Scientist: The target is a DUF1492 domain-containing protein from Holdemanella, possibly just one domain of it.

Target sequence: MSKTDYEEYVDVQVDALIKKLEMFKIYERKFKSLDGILKDLEVRKKEFSDPKSPSFEQRLDSKKNKDITNEVLVKFISKEKTLEDDKNLIFGKMREIETIIDLIPDDDIRLYMKRHYVNGESFEKLSGEKFCSRMKMYYAMKKELKKLIMGDLNK

Starting binder sequence: SKEEVIAELIRAFLALLRENRDGVVVPGEEFLDFLRALREAEDAEEAREAAERFFERYRERVREHARQ

A model of the two together, with the target as the first chain:
Amino acid sequence: MSKTDYEEYVDVQVDALIKKLEMFKIYERKFKSLDGILKDLEVRKKEFSDPKSPSFEQRLDSKKNKDITNEVLVKFISKEKTLEDDKNLIFGKMREIETIIDLIPDDDIRLYMKRHYVNGESFEKLSGEKFCSRMKMYYAMKKELKKLIMGDLNK
Amino acid sequence: SKEEVIAELIRAFLALLRENRDGVVVPGEEFLDFLRALREAEDAEEAREAAERFFERYRERVREHARQ
Repeated sequence: MSKTDYEEYVDVQVDALIKKLEMFKIYERKFKSLDGILKDLEVRKKEFSDPKSPSFEQRLDSKKNKDITNEVLVKFISKEKTLEDDKNLIFGKMREIETIIDLIPDDDIRLYMKRHYVNGESFEKLSGEKFCSRMKMYYAMKKELKKLIMGDLNK
Repeated sequence: SKEEVIAELIRAFLALLRENRDGVVVPGEEFLDFLRALREAEDAEEAREAAERFFERYRERVREHARQ
């Protein structure tokens, strides 16, 4: 078998993992946004259901108002479920990224990966702490990811 | 030729792996098994059938990961 094919497999997997790690901050922002939307929806749902807020439509056509009220509540419940499902999926993706970083064997590189990908600290700041160039730090991270690929990432 | 089909199948698998954004990794031993299966196939048809088994295994692994 060709060493070139296997080396390409490893490089492909490492690059995919890096792209995945880079998504953490995007997922975190989306998670917070969805959480905010859910809180707003709960407030709107509570206000709609408030007995102190009668409407003229209830007074003019109680049968029609009952049907409309049920339809609106079904829409609130359906939207709420969709948003919670999305939020849970994103949370799972964030946890998966943290698990990948936790599997990094080298303690120092693992910490720097958490600081960069999870906490958002720049390569410039982190490389300055160890007197490494940004490129040296990036390649050290790639080397650790290669160990995961060649070892037992999915043990 | 059989060799051209094998190269195409290897590129196809690498393309599947390159699209992986969920952090699912194919173990190195499994990739080596994939390469071996292609080399041991008697003809291009057998190579395609072998490759499809590895593609489906990977897709199932991705699907299983998404349920968690």

Colleague: All the structures and binding effects here are predicted by computation, not measured in a laboratory.

Scientist: The first design mutates the binder with R18->Q and V26->L. R18, in the first helix, forms a salt bridge with target E8 and rests on V12. V26, in the following loop, hydrogen-bonds through its backbone to target Y9. What happens?

Colleague: Predicted binding is about the same, so the start remains the working design. Q18 gives up the salt bridge, while L26 keeps its backbone bond, adds another to target Q13 and leans on Y9. The loss and gains may cancel.

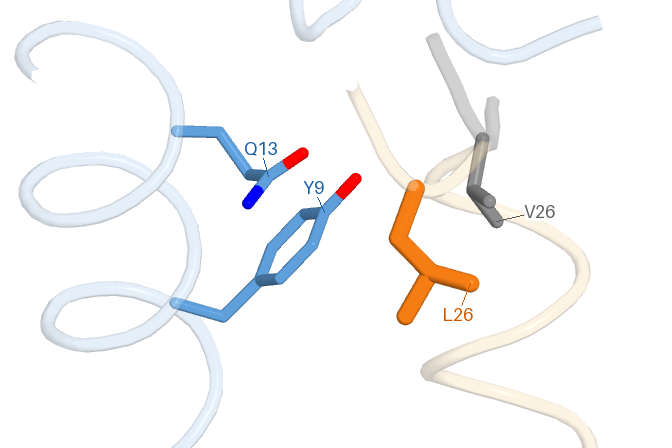
V26->L beside target Y9 and Q13, with the old side chain gray, the new one orange and target residues blue. Only one of the repeated predictions is pictured each time, with dashes for its possible hydrogen bonds; a bond that most other predictions lack is treated as absent in the text.

Scientist: What about V26->M alone, at that same backbone link to target Y9?

Colleague: It is predicted to bind much worse, with no reliable placement on the target. Methionine has the same backbone and leucine was tolerated, so the contacts don't explain this.

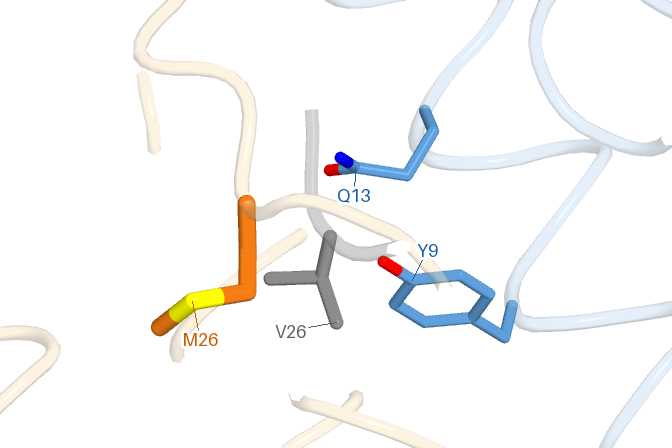
V26->M with target Y9 and Q13.

Scientist: Next come L17->S and G28->L. L17, in the first helix, lies against target Y9 and Q13. G28, in the second, makes a backbone hydrogen bond to Y9.

Colleague: The pair is expected to hurt, and the binder's position becomes uncertain. Serine removes nonpolar surface and leucine adds bulk where there was none, so either could be responsible.

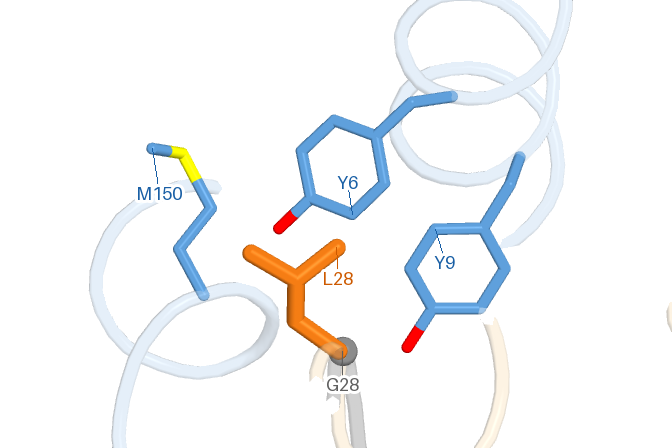
G28->L laid onto the earlier pose, near target Y6, Y9 and M150.

Scientist: How about F31->S with R61->Y? F31, in the second helix, sits against target D5, Y6 and Y9. R61, in the third, has no lasting target contact.

Colleague: Predicted binding is far weaker, and no clear binding arrangement emerges. Losing a large ring beside two tyrosines is the likelier cause, though the mutations aren't separated.

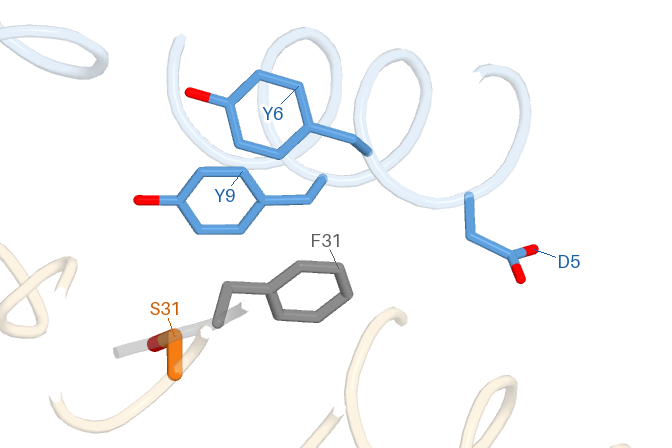
F31->S laid onto the earlier pose, near target D5, Y6 and Y9.

Scientist: And G28->P with L35->V? G28 has that backbone bond to target Y9, and L35, farther along the second helix, touches target D5.

Colleague: This one is predicted to bind better and becomes the working design. The binder shifts, placing P28 against target I149, D152 and L153, while V35 and F31 meet target M1. Proline may steady the start of the helix while offering a compact nonpolar surface, but the credit belongs to the pair.

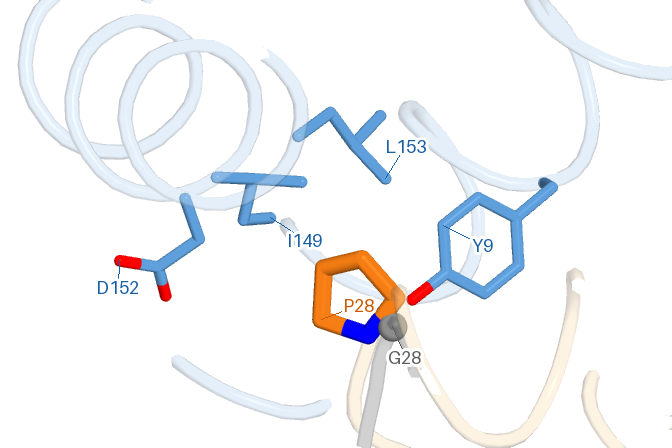
G28->P with the old binder laid onto the new pose, near target Y9, I149, D152 and L153.

Scientist: Binder L17 now only grazes target Y9, V12 and Q13. What does L17->I do?

Colleague: It is expected to hurt. I17 settles on target V12, but binder L14 loses target D5 and binder V25 loses target A16, among other rearrangements. Isoleucine branches closer to the backbone, which may unsettle its neighbors.

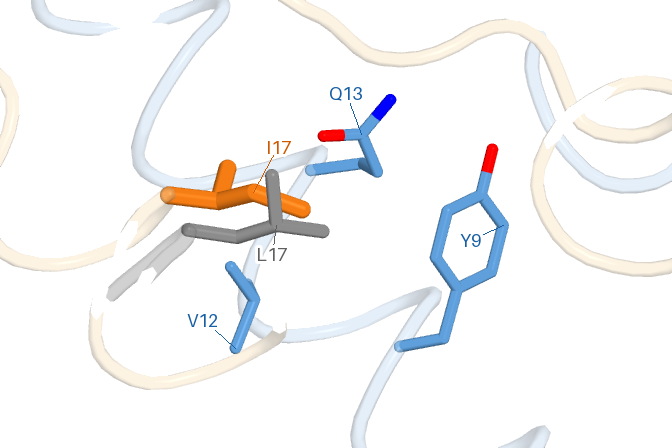
L17->I among target Y9, V12 and Q13.

Scientist: Consider R18->I with N20->H. R18 lies on target E8 and V12 and pairs with E8's charge. N20, in the loop, brushes target A16 and K19.

Colleague: Predicted binding drops sharply, leaving no dependable pose. Isoleucine cannot make the salt bridge, which may matter, although the histidine could also contribute.

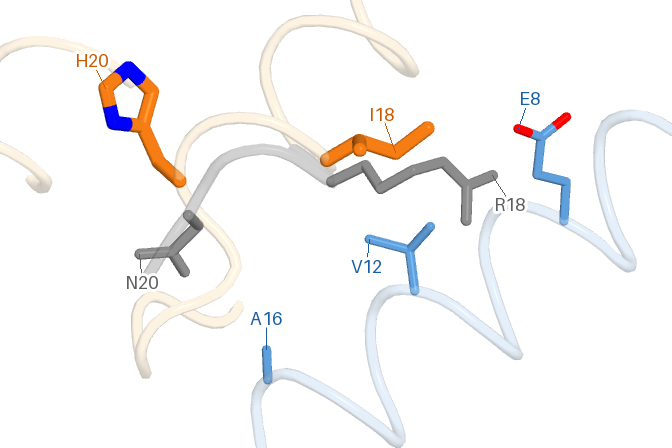
R18->I and N20->H near target E8, V12 and A16.

Scientist: The backbone of binder V26 now bonds to both target Y9 and Q13. What about V26->T?

Colleague: Predicted binding is essentially unchanged, and the mutation isn't kept. T26 retains both bonds, probably because threonine's similar shape preserves the loop.

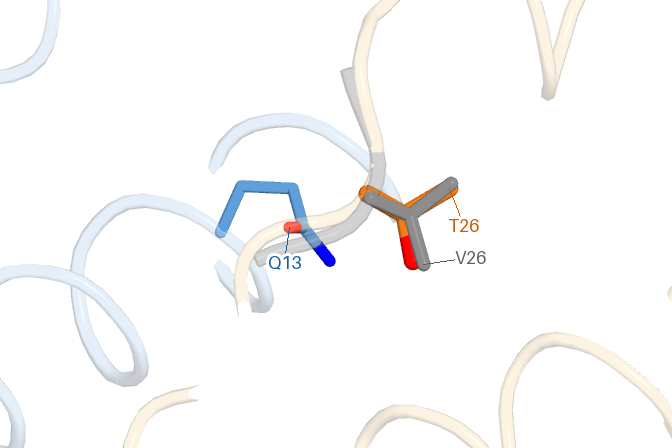
V26->T beside target Q13.

Scientist: Then L14->H? That first-helix leucine nestles against target D5, E8 and Y9.

Colleague: The design is predicted to bind far worse and finds no convincing position. Despite the nearby acids, this spot seems to suit a nonpolar side chain better than a flat, polar ring.

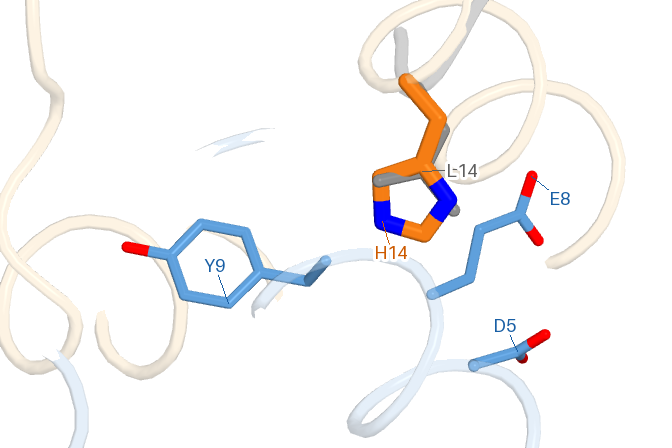
L14->H among target D5, E8 and Y9.

Scientist: Suppose we combine R18->M and P28->S. R18 contacts target E8 and V12, and P28 rests on target I149, D152 and L153.

Colleague: That is expected to hurt badly, and how the binder sits is unclear. It removes both a charge partner and the proline ring, plausibly loosening two separate patches at once.

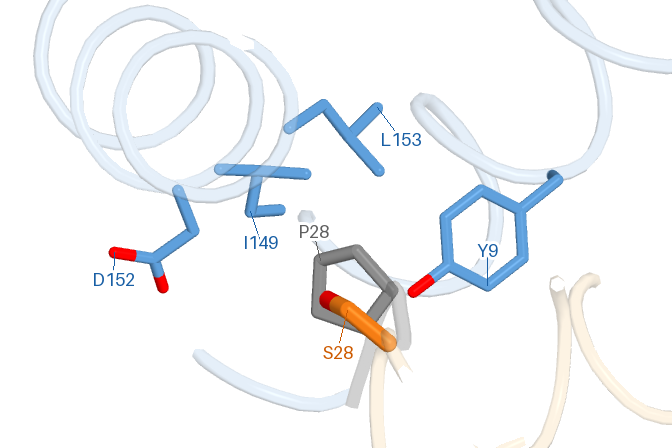
P28->S laid onto the earlier pose, near target Y9, I149, D152 and L153.

Scientist: What of L17->V with Q68->D? L17 lightly contacts target Y9, V12 and Q13, while Q68, the binder's terminal residue, lies on target L89 and K93.

Colleague: Predicted binding is weaker. V17 meets target Y9 and V12, and D68 gains a salt bridge with K93 but leaves L89. An exposed charge pair may be worth little, and valine may share isoleucine's branching problem at 17.

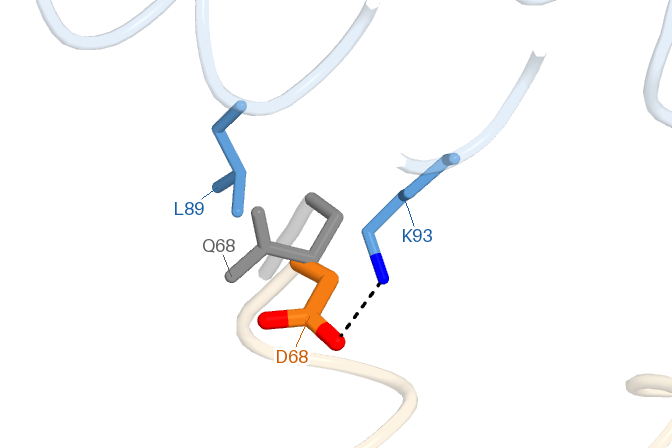
Q68->D beside target L89 and K93.

Scientist: Now R18->A and R39->T. R18 has its salt bridge to target E8 and contact with V12, and R39, in the second helix, touches target M1.

Colleague: Together they are predicted to bind much worse. A18 keeps only V12, and T39 no longer holds M1. Losing E8 may contribute, but R18->Q was tolerated alongside V26->L, so the bridge isn't shown to be essential.

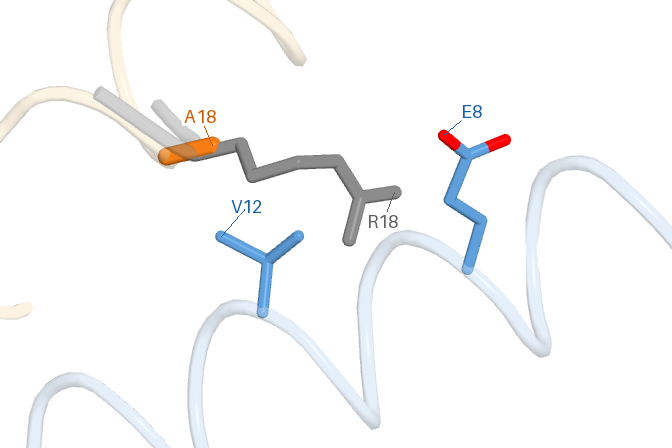
R18->A near target E8 and V12.

Scientist: How do N20->Q and L32->A fare? N20 skims target A16 and K19, and L32, in the second helix, leans on target L153.

Colleague: They are expected to hurt. Neither new residue maintains a target contact, and binder R39 loses target M1. Alanine is probably too short to replace the leucine-to-leucine contact, though Q20 may play a part.

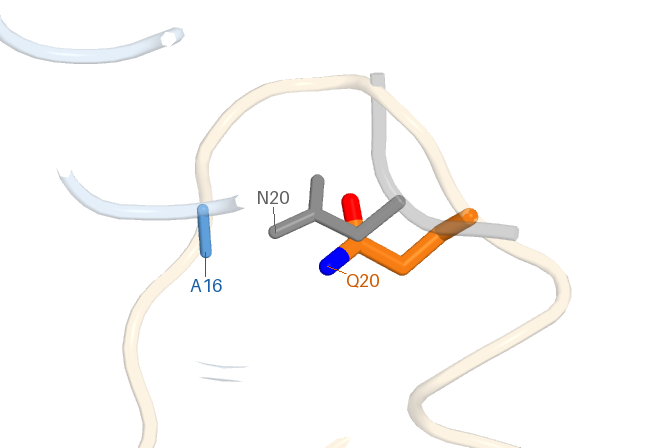
N20->Q near target A16.

Scientist: Take L17->S with N20->F. Both old residues make only glancing contacts, L17 with target Y9, V12 and Q13, and N20 with target A16 and K19.

Colleague: Predicted binding is much weaker, with no trustworthy pose. Those light contacts hardly explain it. Perhaps these positions help shape the binder's turn from helix into loop.

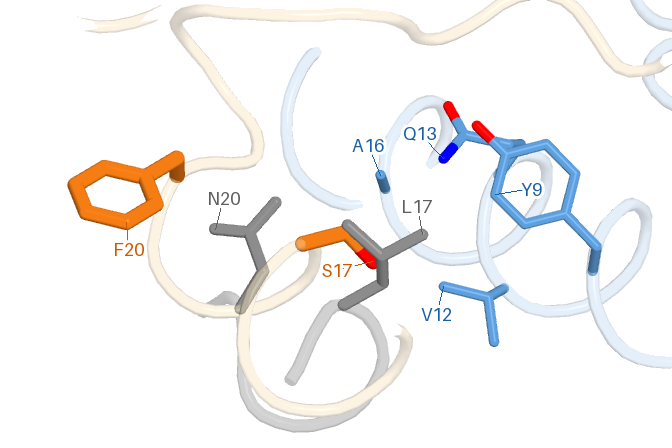
L17->S and N20->F near target Y9, V12, Q13 and A16.

Scientist: What about P27->V? This loop proline sits just before the binder's second helix and scarcely reaches target Y9.

Colleague: Predicted binding is stronger, so V27 joins the working design. Its backbone hydrogen-bonds to target Y9. Opening up the proline's constraint may let the loop settle more comfortably against the target.

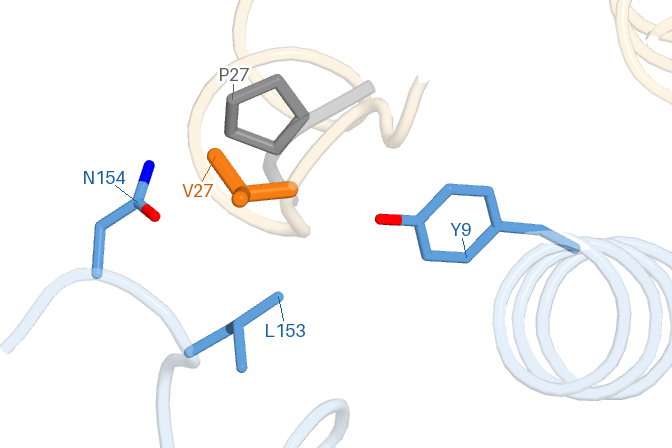
P27->V near target Y9, L153 and N154.

Scientist: Next are E29->S and Q68->V. E29, in the second helix, has no consistent target contact. Q68 touches target L89 and K93 and now hydrogen-bonds to K93.

Colleague: The pair is expected to help greatly, and both enter the working design. S29 bonds to target D152 through backbone and side chain, V68 moves onto target D86 and I90, and binder V27 gains target D152 and L153. Serine probably removes repulsion from D152, while valine suits the nonpolar I90. Their separate shares are unknown.

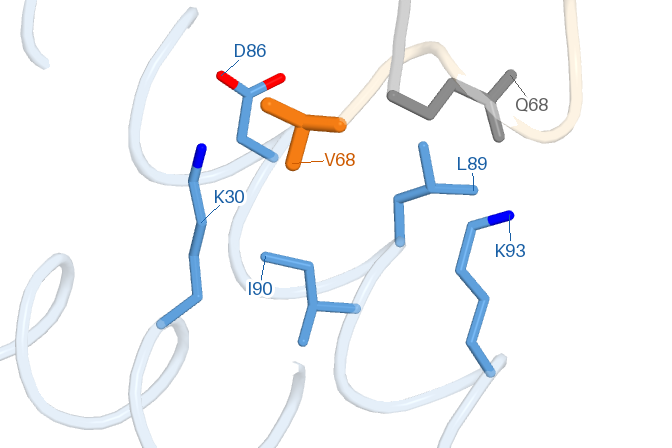
Q68->V among target K30, D86, L89, I90 and K93.

Scientist: And L17->S with N20->D? Here L17 rests on target Y9, while N20 has no regular partner.

Colleague: It is predicted to bind far worse, without a well-defined placement. Serine may leave a gap beside Y9. Every design containing S17 so far has fared worse, though each also carries another mutation.

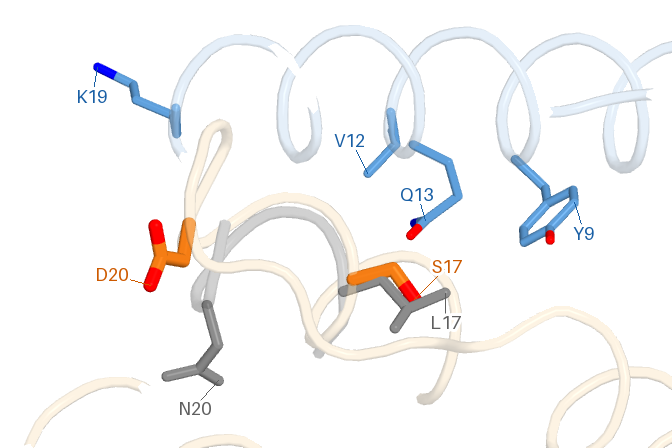
L17->S and N20->D laid onto the earlier pose, near target Y9, V12, Q13 and K19.

Scientist: What happens with D22->S and V27->P? Loop residue D22 now makes no stable target contact. V27 has its backbone bond to target Y9 and lies against D152 and L153.

Colleague: Predicted binding is weaker. S22 finds no partner. P27 still bonds to Y9, so that bond alone can't explain valine's advantage. However, P27 loses D152 and L153, and binder S29 loses its backbone bond to D152, suggesting that proline holds the loop less favorably.

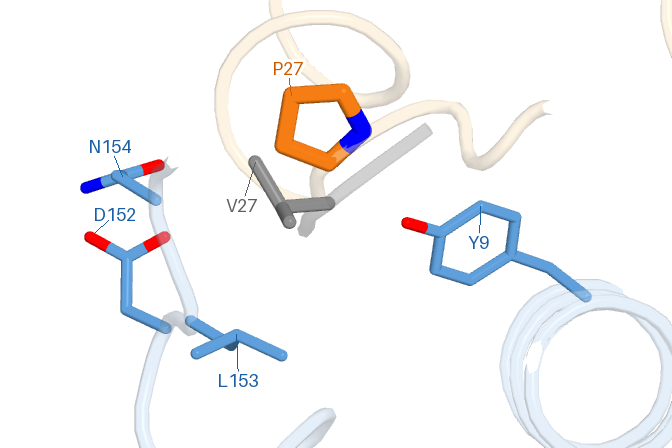
V27->P near target Y9, D152, L153 and N154.

Scientist: How about V25->N with H65->E? Loop residue V25 nestles against target A16, L17 and L153. H65, in the third helix, has a backbone hydrogen bond with target K93.

Colleague: They are expected to hurt severely. N25 hydrogen-bonds to target Q13 and keeps target L17, but loses A16 and L153. E65 bonds to target Y27 and forms a salt bridge with K93. Meanwhile, binder V27 and S29 each lose a contact with target D152. The added polar bonds apparently can't repay the disrupted fit.

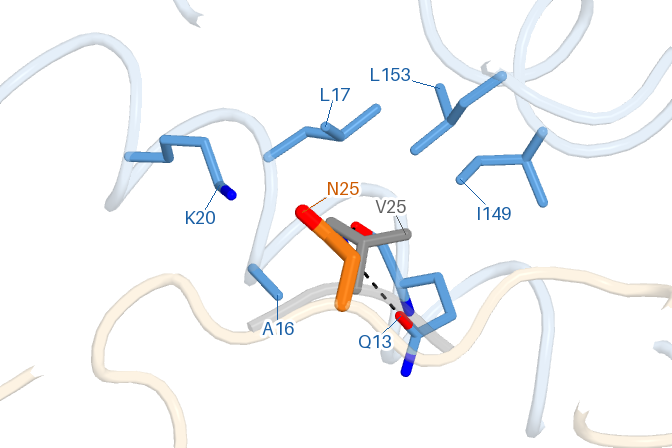
V25->N among target Q13, A16, L17, K20, I149 and L153.

Scientist: Which design is best overall?

Colleague: The working design, carrying P27->V, G28->P, E29->S, L35->V and Q68->V. It is predicted to bind far better than the start, with a confidently modelled interface.

Final binder sequence: SKEEVIAELIRAFLALLRENRDGVVVVPSEFLDFVRALREAEDAEEAREAAERFFERYRERVREHARV

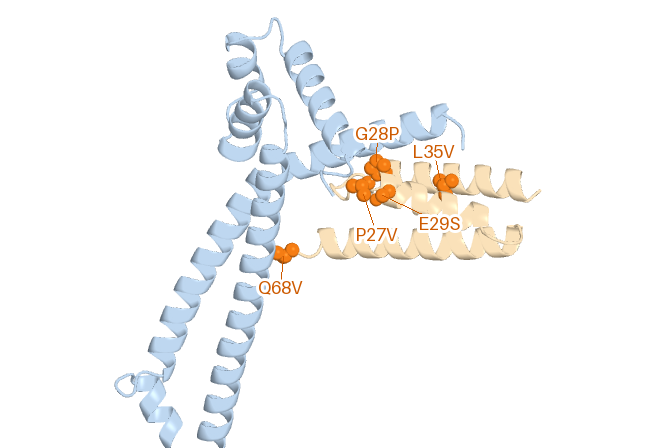
The whole final complex, with the target pale blue, the binder pale orange and side chains that differ from the start as orange spheres.

Scientist: So what does this target want from a binder?

Colleague: The predictions favor nonpolar side chains around target Y9, namely leucines at binder 14 and 17 and phenylalanine at 31, with arginine at 18 facing target E8. In the binder's loop, they favor V25 against target A16, L17 and L153, and backbone bonds from 26 and 27 to target Y9. Position 26 also tolerates threonine. Binder V27, P28 and a small hydrogen-bonding S29 fit the target's tail around D152, while V35 meets target M1 and V68 meets target I90.

They disfavor histidine at 14, isoleucine at 17, methionine at 26 and proline at 27. Paired mutations also argue, less directly, against polar replacements at 17, 25 and 31, shrinking L32, and adding acids opposite target K93 simply to gain a salt bridge.